Biochemist: The site on this CopG family transcriptional regulator, from Alphaproteobacteria, sets greasy side chains among arginines and acidic residues. How can a minibinder satisfy both kinds of surface?

The target is: MAKKPTTRTETVFYDVVYEDGSQRSNRRVAAALLEGLDGGEDAVKADIARQDREISEKSGMPPLAIKALKRSGKK

The starting binder is: SVRNFLKAMGYDENSKAFKTFVNVIEEMELSPGLQMNIFEAIMELGVSEEALEKAAARAVELKKKYPGDKQKFADELVRALEEVS

This is the structural model for those sequences.
């Protein structure tokens, strides 16, 4: 049985600024998320927020809102 | 806390790597956002116990190199996690 390459592993990168002013460049998100409204920004933000919520639950840290995001390398 | 996060991820809390990593992160007094960046990297990359050991050693070095530059410390530690994973 032949295995086909999967496009689900294709990624794009976003830079994130949190409400406390801290930053994370090159957050990995699935490229498929970009198919949504406004270039997929809502879907990307939701996925990053989901990941952050999981971390908050595991660590006991308070949730931290995303202040801004943009695709890495864009101006 | 970083201790709670690593325990929830299943790391051995009695290992030297675990204790060292926790100690360095706590001593740096990182903002919640910078801690989030480090935790995200560990979770998304699937960092092994062996990789955590290497990252902990690197974290000790980074603390010495950037004791007052929390952003740079966090950025370089995330890079180290990526390199060992």
């Amino acid at each position: 049985m032949a295995k086909k390459p999967t496009t689900r592993t294709e990624t794009v990168f976003y830079d994130v600024v949190y409400e406390d002013g801290s930053q994370r460049s090159n957050r990995r998100v699935a490229a498929a998320l970009l198919e949504g409204l406004d270039g997929g920004e809502d879907a990307v933000k939701a996925d990053i927020a989901r990941q952050d919520r999981e971390i908050s639950e595991k660590s006991g840290m308070p949730p931290l809102a995303i202040k801004a995001l943009k695709r890495s390398g864009k101006k | 806390s970083v201790r709670n996060f690593l325990k929830a991820m299943g790391y051995d809390e009695n290992s030297k790597a675990f204790k060292t990593f926790v100690n360095v992160i706590e001593e740096m007094e990182l903002s919640p956002g910078l801690q989030m960046n480090i935790f995200e990297a560990i979770m998304e990359l699937g960092v092994s116990e062996e990789a955590l050991e290497k990252a902990a050693a690197r974290a000790v070095e980074l603390k010495k190199k950037y004791p007052g530059d929390k952003q740079k410390f966090a950025d370089e530690l995330v890079r180290a996690l990526e390199e060992v994973s």

Structural biologist: Its third helix lays Met36 and Phe39 against the target's Ile55 and Met61, and pairs Glu40 with target Arg24. Helices 1 and 5 add further contacts. All structures and binding changes here are a model's predictions, not measurements.

Biochemist: What happens with aspartate in place of the binder's Phe39 and isoleucine in place of Gln71?

Structural biologist: The variant is predicted to bind more weakly, and its placement is uncertain. Phe39 covers target Ile55, Ser59 and Met61, a patch ill suited to a charge, while isoleucine cannot reproduce Gln71's hydrogen bond to the target's Gln23 backbone. Either change could be responsible.

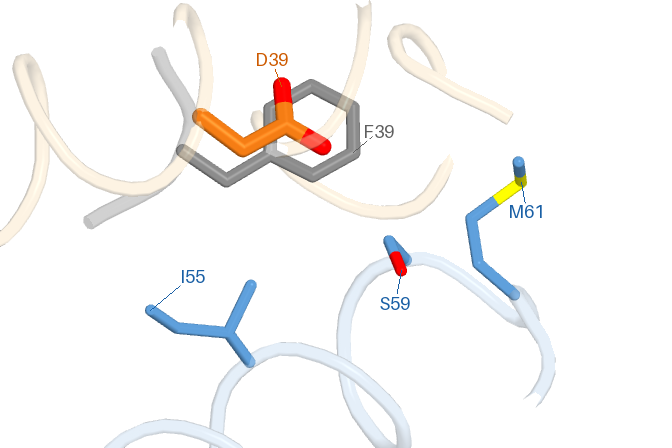
Aspartate (orange) in place of Phe39 (gray), with target Ile55, Ser59 and Met61 (blue). The close-ups each come from a single predicted structure, whose polar contacts are dashed; the discussion ignores those that don't recur across predictions.

Biochemist: And alanine in place of Val2, with isoleucine in place of Met36?

Structural biologist: Predicted binding is about the same, so neither is kept. Position 2 makes no lasting contact. Position 36 still touches target Met61, but trades Asp52 and Ile55 for Leu64.

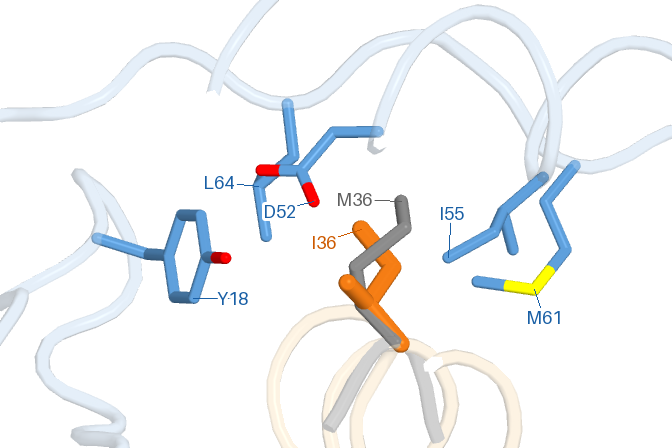
Isoleucine in place of Met36, with target Asp52, Ile55, Met61 and Leu64.

Biochemist: What about methionine in place of Ser31?

Structural biologist: The prediction hardly moves, and the starting design remains the current lead. This loop serine grazes target Asp20 and Ser22, whereas the longer methionine rests against Ser22.

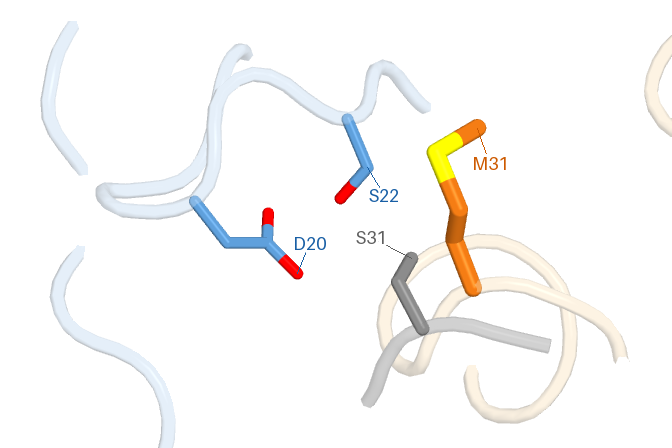
Methionine in place of Ser31, with target Asp20 and Ser22.

Biochemist: Suppose methionine in place of Ser31 comes together with isoleucine in place of Met36?

Structural biologist: That pair is predicted to bind more tightly and becomes the current lead. Met31 meets target Ser22, while position 36 shifts from target Asp52, Ile55 and Met61 to Tyr18 and Leu64. Neither earlier step with these changes helps, so the two may cooperate in seating helix 3.

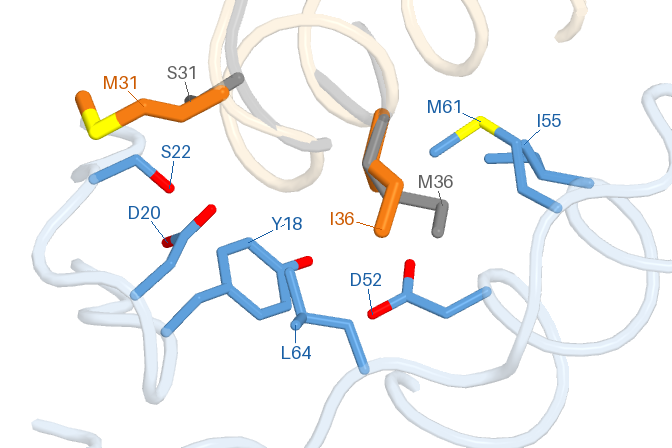
Methionine in place of Ser31 and isoleucine in place of Met36, with target Tyr18, Ser22 and Leu64.

Biochemist: From there, valine in place of Leu34 and aspartate in place of Glu40?

Structural biologist: Weaker binding is predicted. Both side chains shorten: valine loses leucine's contact with target Ser22, and aspartate forms a salt bridge with target Arg27 alone, where glutamate also reaches Arg24. Lost reach at either position may explain it.

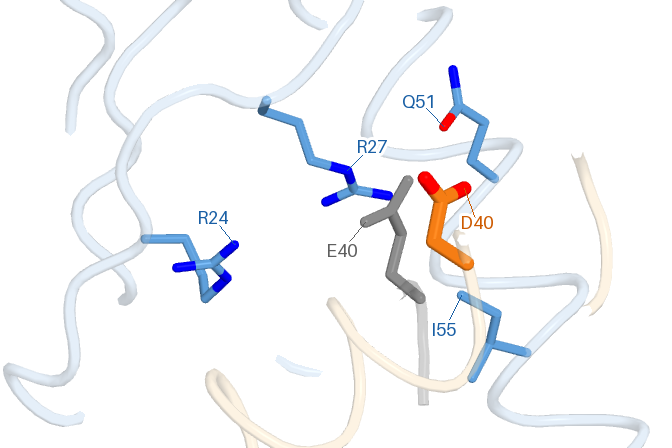
Aspartate in place of Glu40, with target Arg24, Arg27, Gln51 and Ile55.

Biochemist: How about alanine in place of Val2 and asparagine in place of Asp69?

Structural biologist: This design is predicted to bind more tightly, and both changes carry forward. Neither position, in helix 1 or in the loop, holds a target contact before or after, so the contacts leave the gain unexplained.

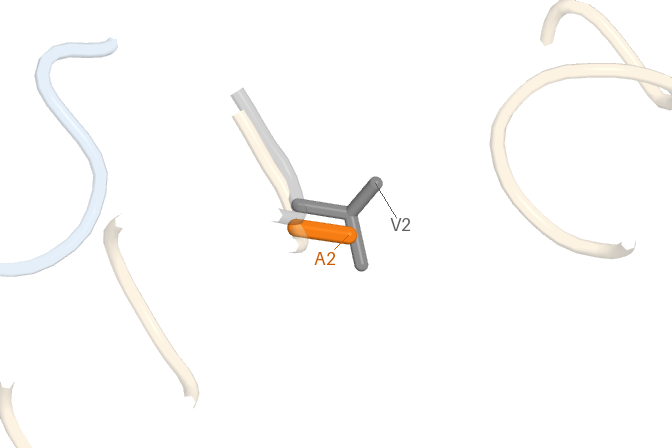
Alanine in place of Val2, with no target residue close enough to show.

Biochemist: And histidine in place of Glu29, with phenylalanine in place of Val78?

Structural biologist: Predicted binding is far tighter, making this the current lead. Loop position 29 stays clear of the target. On helix 5, valine only brushes target Arg24, but phenylalanine lies against it, plausibly because an aromatic ring suits arginine's flat, charged group. Binder Asn37 also gains a hydrogen bond to target Tyr18. The step cannot divide credit between the changes.

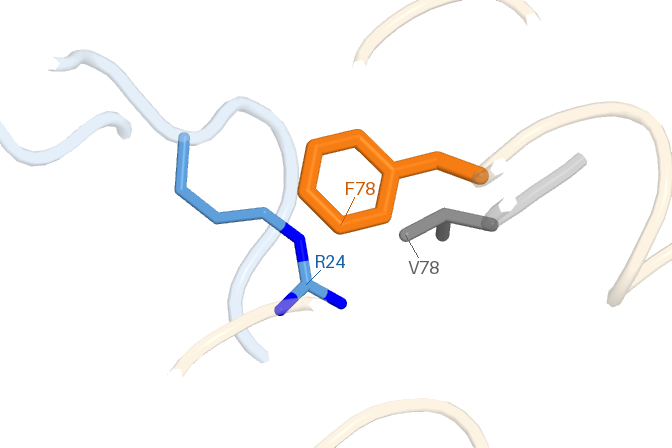
Phenylalanine in place of Val78, with target Arg24.

Biochemist: What does proline in place of Phe78 do?

Structural biologist: It is predicted to bind far more weakly. The contact with target Arg24 disappears, as do others with target Asp20 and Ser22. That suggests the ring matters, though proline may also distort helix 5.

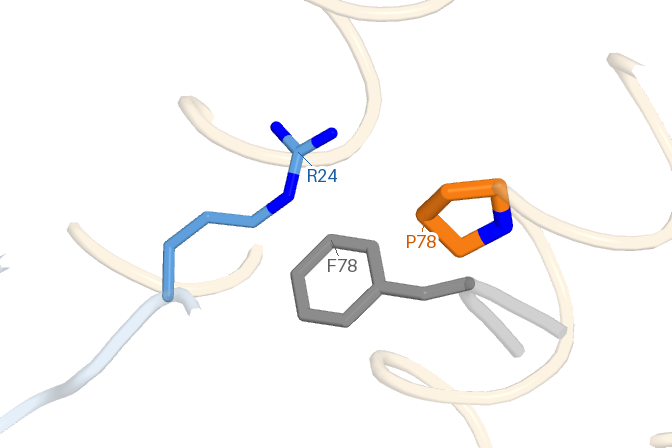
Proline in place of Phe78, with target Arg24.

Biochemist: And tyrosine in place of Ile36?

Structural biologist: Much weaker binding is predicted. Tyrosine keeps isoleucine's partners, adds target Ser56 and hydrogen bonds to the target's Pro62 backbone. However, binder Asn37 loses target Tyr18, and binder Met31 loses target Asp20. The bulky ring may push its neighbours out of position.

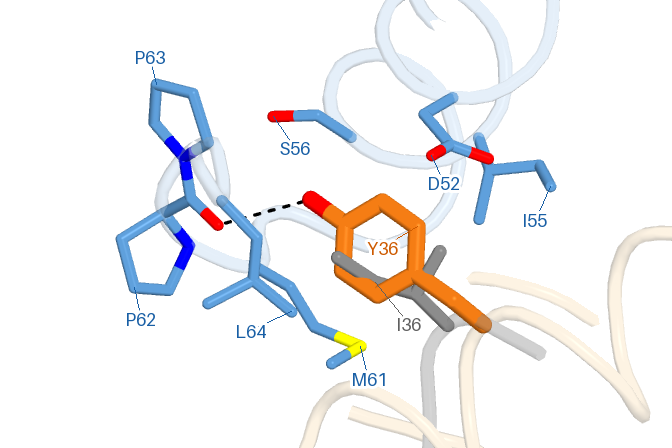
Tyrosine in place of Ile36, with target Ile55, Ser56, Met61 and Pro62.

Biochemist: What of glutamine in place of Ser1 and tryptophan in place of Asn37?

Structural biologist: The pair is predicted to bind far more weakly, with no reliable bound arrangement. Ser1 bonds to target Ser59 through its backbone, which glutamine could also do. Asn37 hydrogen bonds to target Tyr18, Arg24 and Arg27, a network tryptophan is unlikely to fit, making that change the likelier, though unproven, cause.

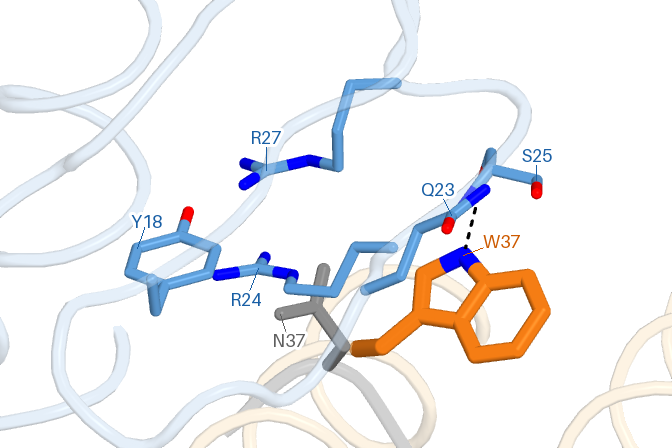
Tryptophan in place of Asn37, with target Tyr18, Arg24 and Arg27.

Biochemist: Tryptophan in place of Met9, with aspartate in place of Phe78?

Structural biologist: Binding is predicted to be far weaker. Position 9 touches target Lys58 either way. Aspartate forms a salt bridge with target Arg24, but binder Asn37 loses target Tyr18. A charge pair may be a poor substitute for the ring, although tryptophan could contribute.

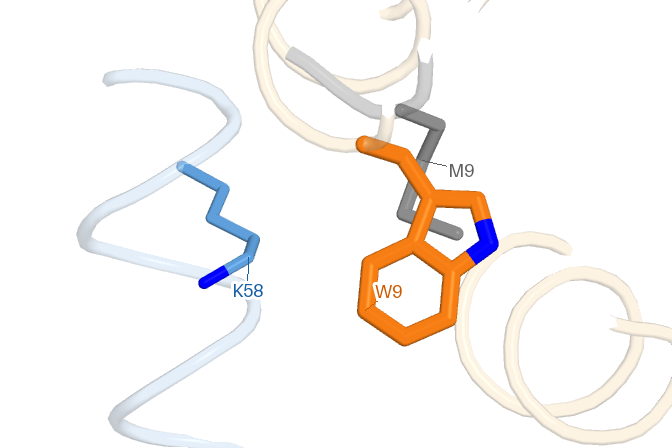
Tryptophan in place of Met9, with target Lys58.

Biochemist: And serine in place of Ala8?

Structural biologist: Predicted binding is essentially unchanged, so alanine stays. Both small residues sit against target Lys58 from helix 1, and the hydroxyl seems to add nothing.

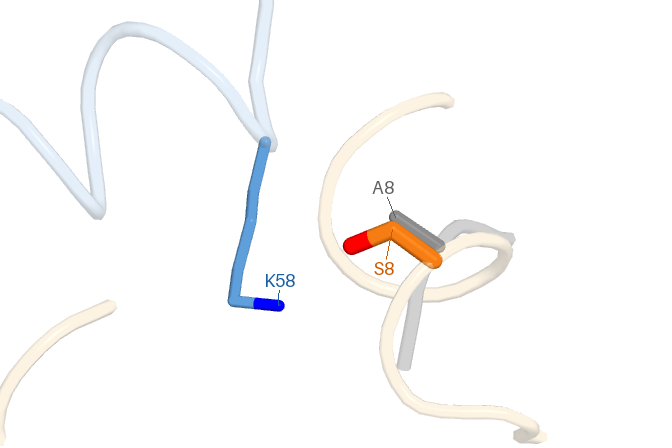
Serine in place of Ala8, with target Lys58.

Biochemist: How about asparagine in place of Gly33 and arginine in place of Ile36?

Structural biologist: That variant is predicted to bind much more weakly. Arginine hydrogen bonds to target Ser56 and the Asp52 backbone but gives up Ile55. Position 33 loses its backbone bond to target Asp20, and binder Met31 and Leu34 leave target Ser22. Either larger residue might dislodge the start of helix 3.

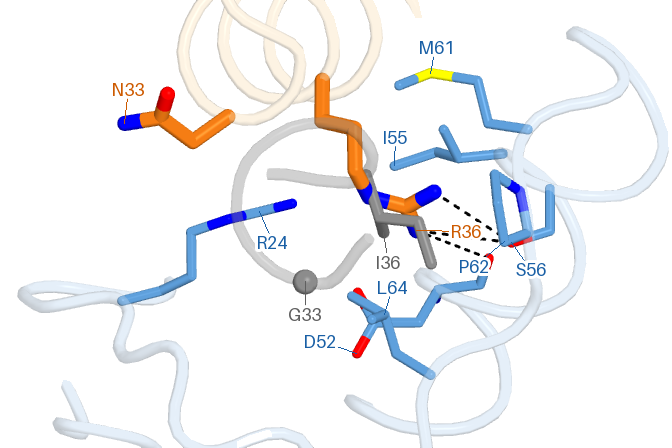
Asparagine in place of Gly33 and arginine in place of Ile36, with target Asp52, Ile55 and Ser56.

Biochemist: Methionine in place of Asn37, with leucine in place of Gln71?

Structural biologist: The prediction is for far weaker binding, without a trustworthy placement. These greasy side chains cannot supply Asn37's hydrogen bonds or Gln71's bond to the target's Gln23 backbone. Either loss could matter.

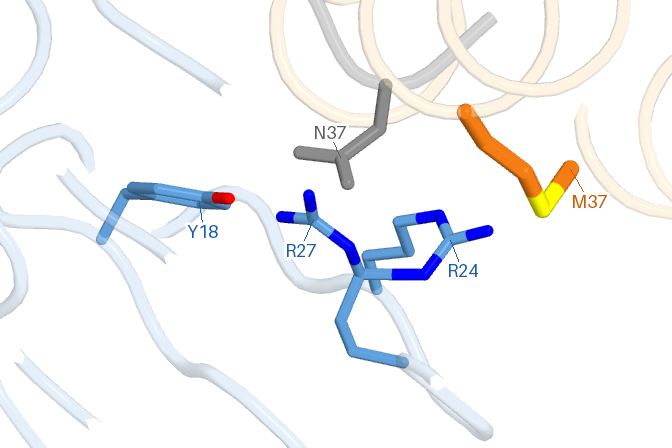
Methionine in place of Asn37, with target Tyr18, Arg24 and Arg27.

Biochemist: And valine in place of Pro32, with phenylalanine in place of Asp75?

Structural biologist: It too is predicted to bind far more weakly, and how it sits is unclear. Pro32 only skims target Asp20, Met61 and Leu64, and Asp75 target Gln23, so the contacts explain little. Proline may help shape the start of helix 3.

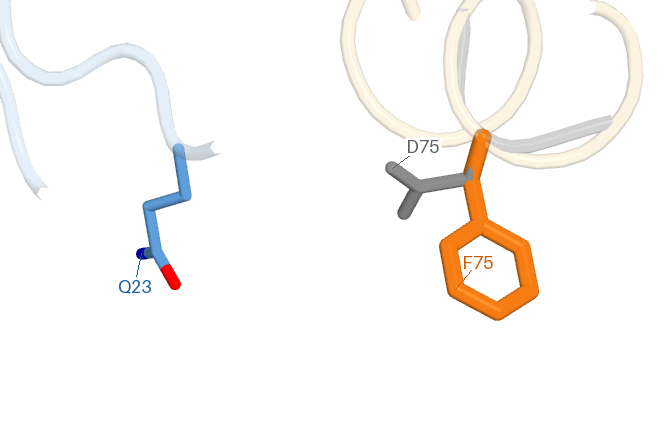
Phenylalanine in place of Asp75, overlaid on the earlier design's pose, with target Gln23.

Biochemist: What about tyrosine in place of Ile36 alongside asparagine in place of Glu40?

Structural biologist: Predicted binding falls far below the current lead's. Asparagine hydrogen bonds to target Arg24, Arg27 and Gln51, but forfeits glutamate's salt bridges. Tyrosine again reaches target Pro62 while binder Asn37 loses target Tyr18. Since tyrosine alone is so costly, asparagine's effect is unclear.

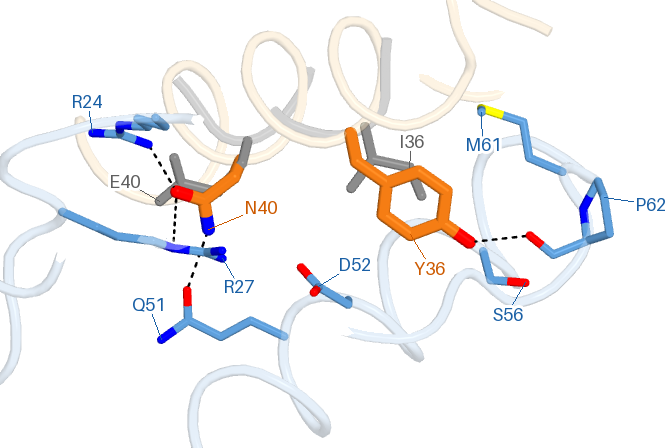
Tyrosine in place of Ile36 and asparagine in place of Glu40, with target Arg24, Arg27, Gln51 and Pro62.

Biochemist: And leucine in place of Phe39?

Structural biologist: This is predicted to bind more tightly and becomes the current lead. Leucine keeps target Ile55 but releases Ser59 and Met61. Binder Phe5, Pro32 and Ile36 gain contacts with target Ile55, Pro62 and Ser56 respectively, while helix 1 loses some with target Lys58 and Ser59. A smaller hydrophobic residue may let helix 3 settle better.

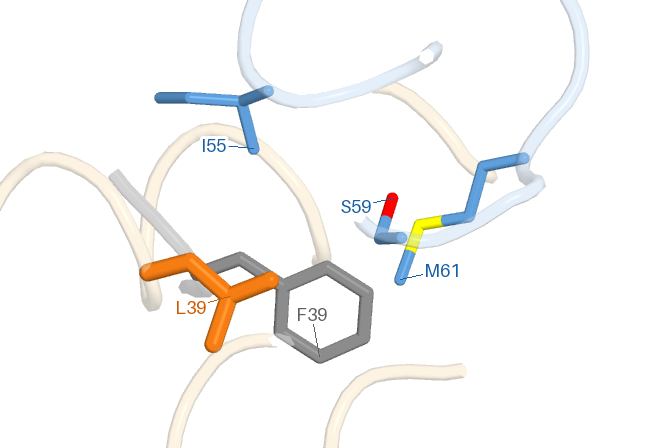
Leucine in place of Phe39, with target Ile55, Ser59 and Met61.

Biochemist: Which design comes out best overall?

Structural biologist: That one, which is predicted to bind far more tightly than the start. It carries Ala2, His29, Met31, Ile36, Leu39, Asn69 and Phe78.

Its sequence is: SARNFLKAMGYDENSKAFKTFVNVIEEMHLMPGLQINILEAIMELGVSEEALEKAAARAVELKKKYPGNKQKFADELFRALEEVS

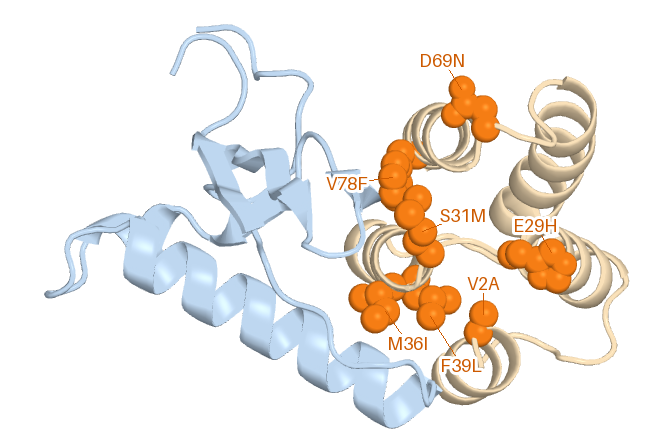
The final complex, with the target pale blue, the binder pale orange and the changed side chains as orange spheres.

Biochemist: So what does this target want from a binder?

Structural biologist: The predictions favor a third helix with two kinds of chemistry. Medium-sized hydrophobic residues, Ile36 and Leu39, cover the patch around target Ile55. Beside them, Asn37 hydrogen bonds to target Tyr18, Arg24 and Arg27, and Glu40 has the charge and length to pair with both arginines.

Around that core, the favored design puts Met31, Gly33 and Leu34 along target Asp20 to Ser22, and Phe5 against target Ile55, Lys58 and Ser59. Helix 5 offers aromatic Phe78 to target Arg24, polar Gln71 to target Gln23 and acidic Glu82 to target Arg28.

The predictions disfavor tyrosine at binder position 36 and proline at 78. Paired changes argue, less certainly, against charge at 36, 39 or 78, greasy residues at 37, and shorter ones at 34 and 40. An added hydrogen bond or salt bridge seems a poor trade when the contacts with target Tyr18 and Asp20 are lost.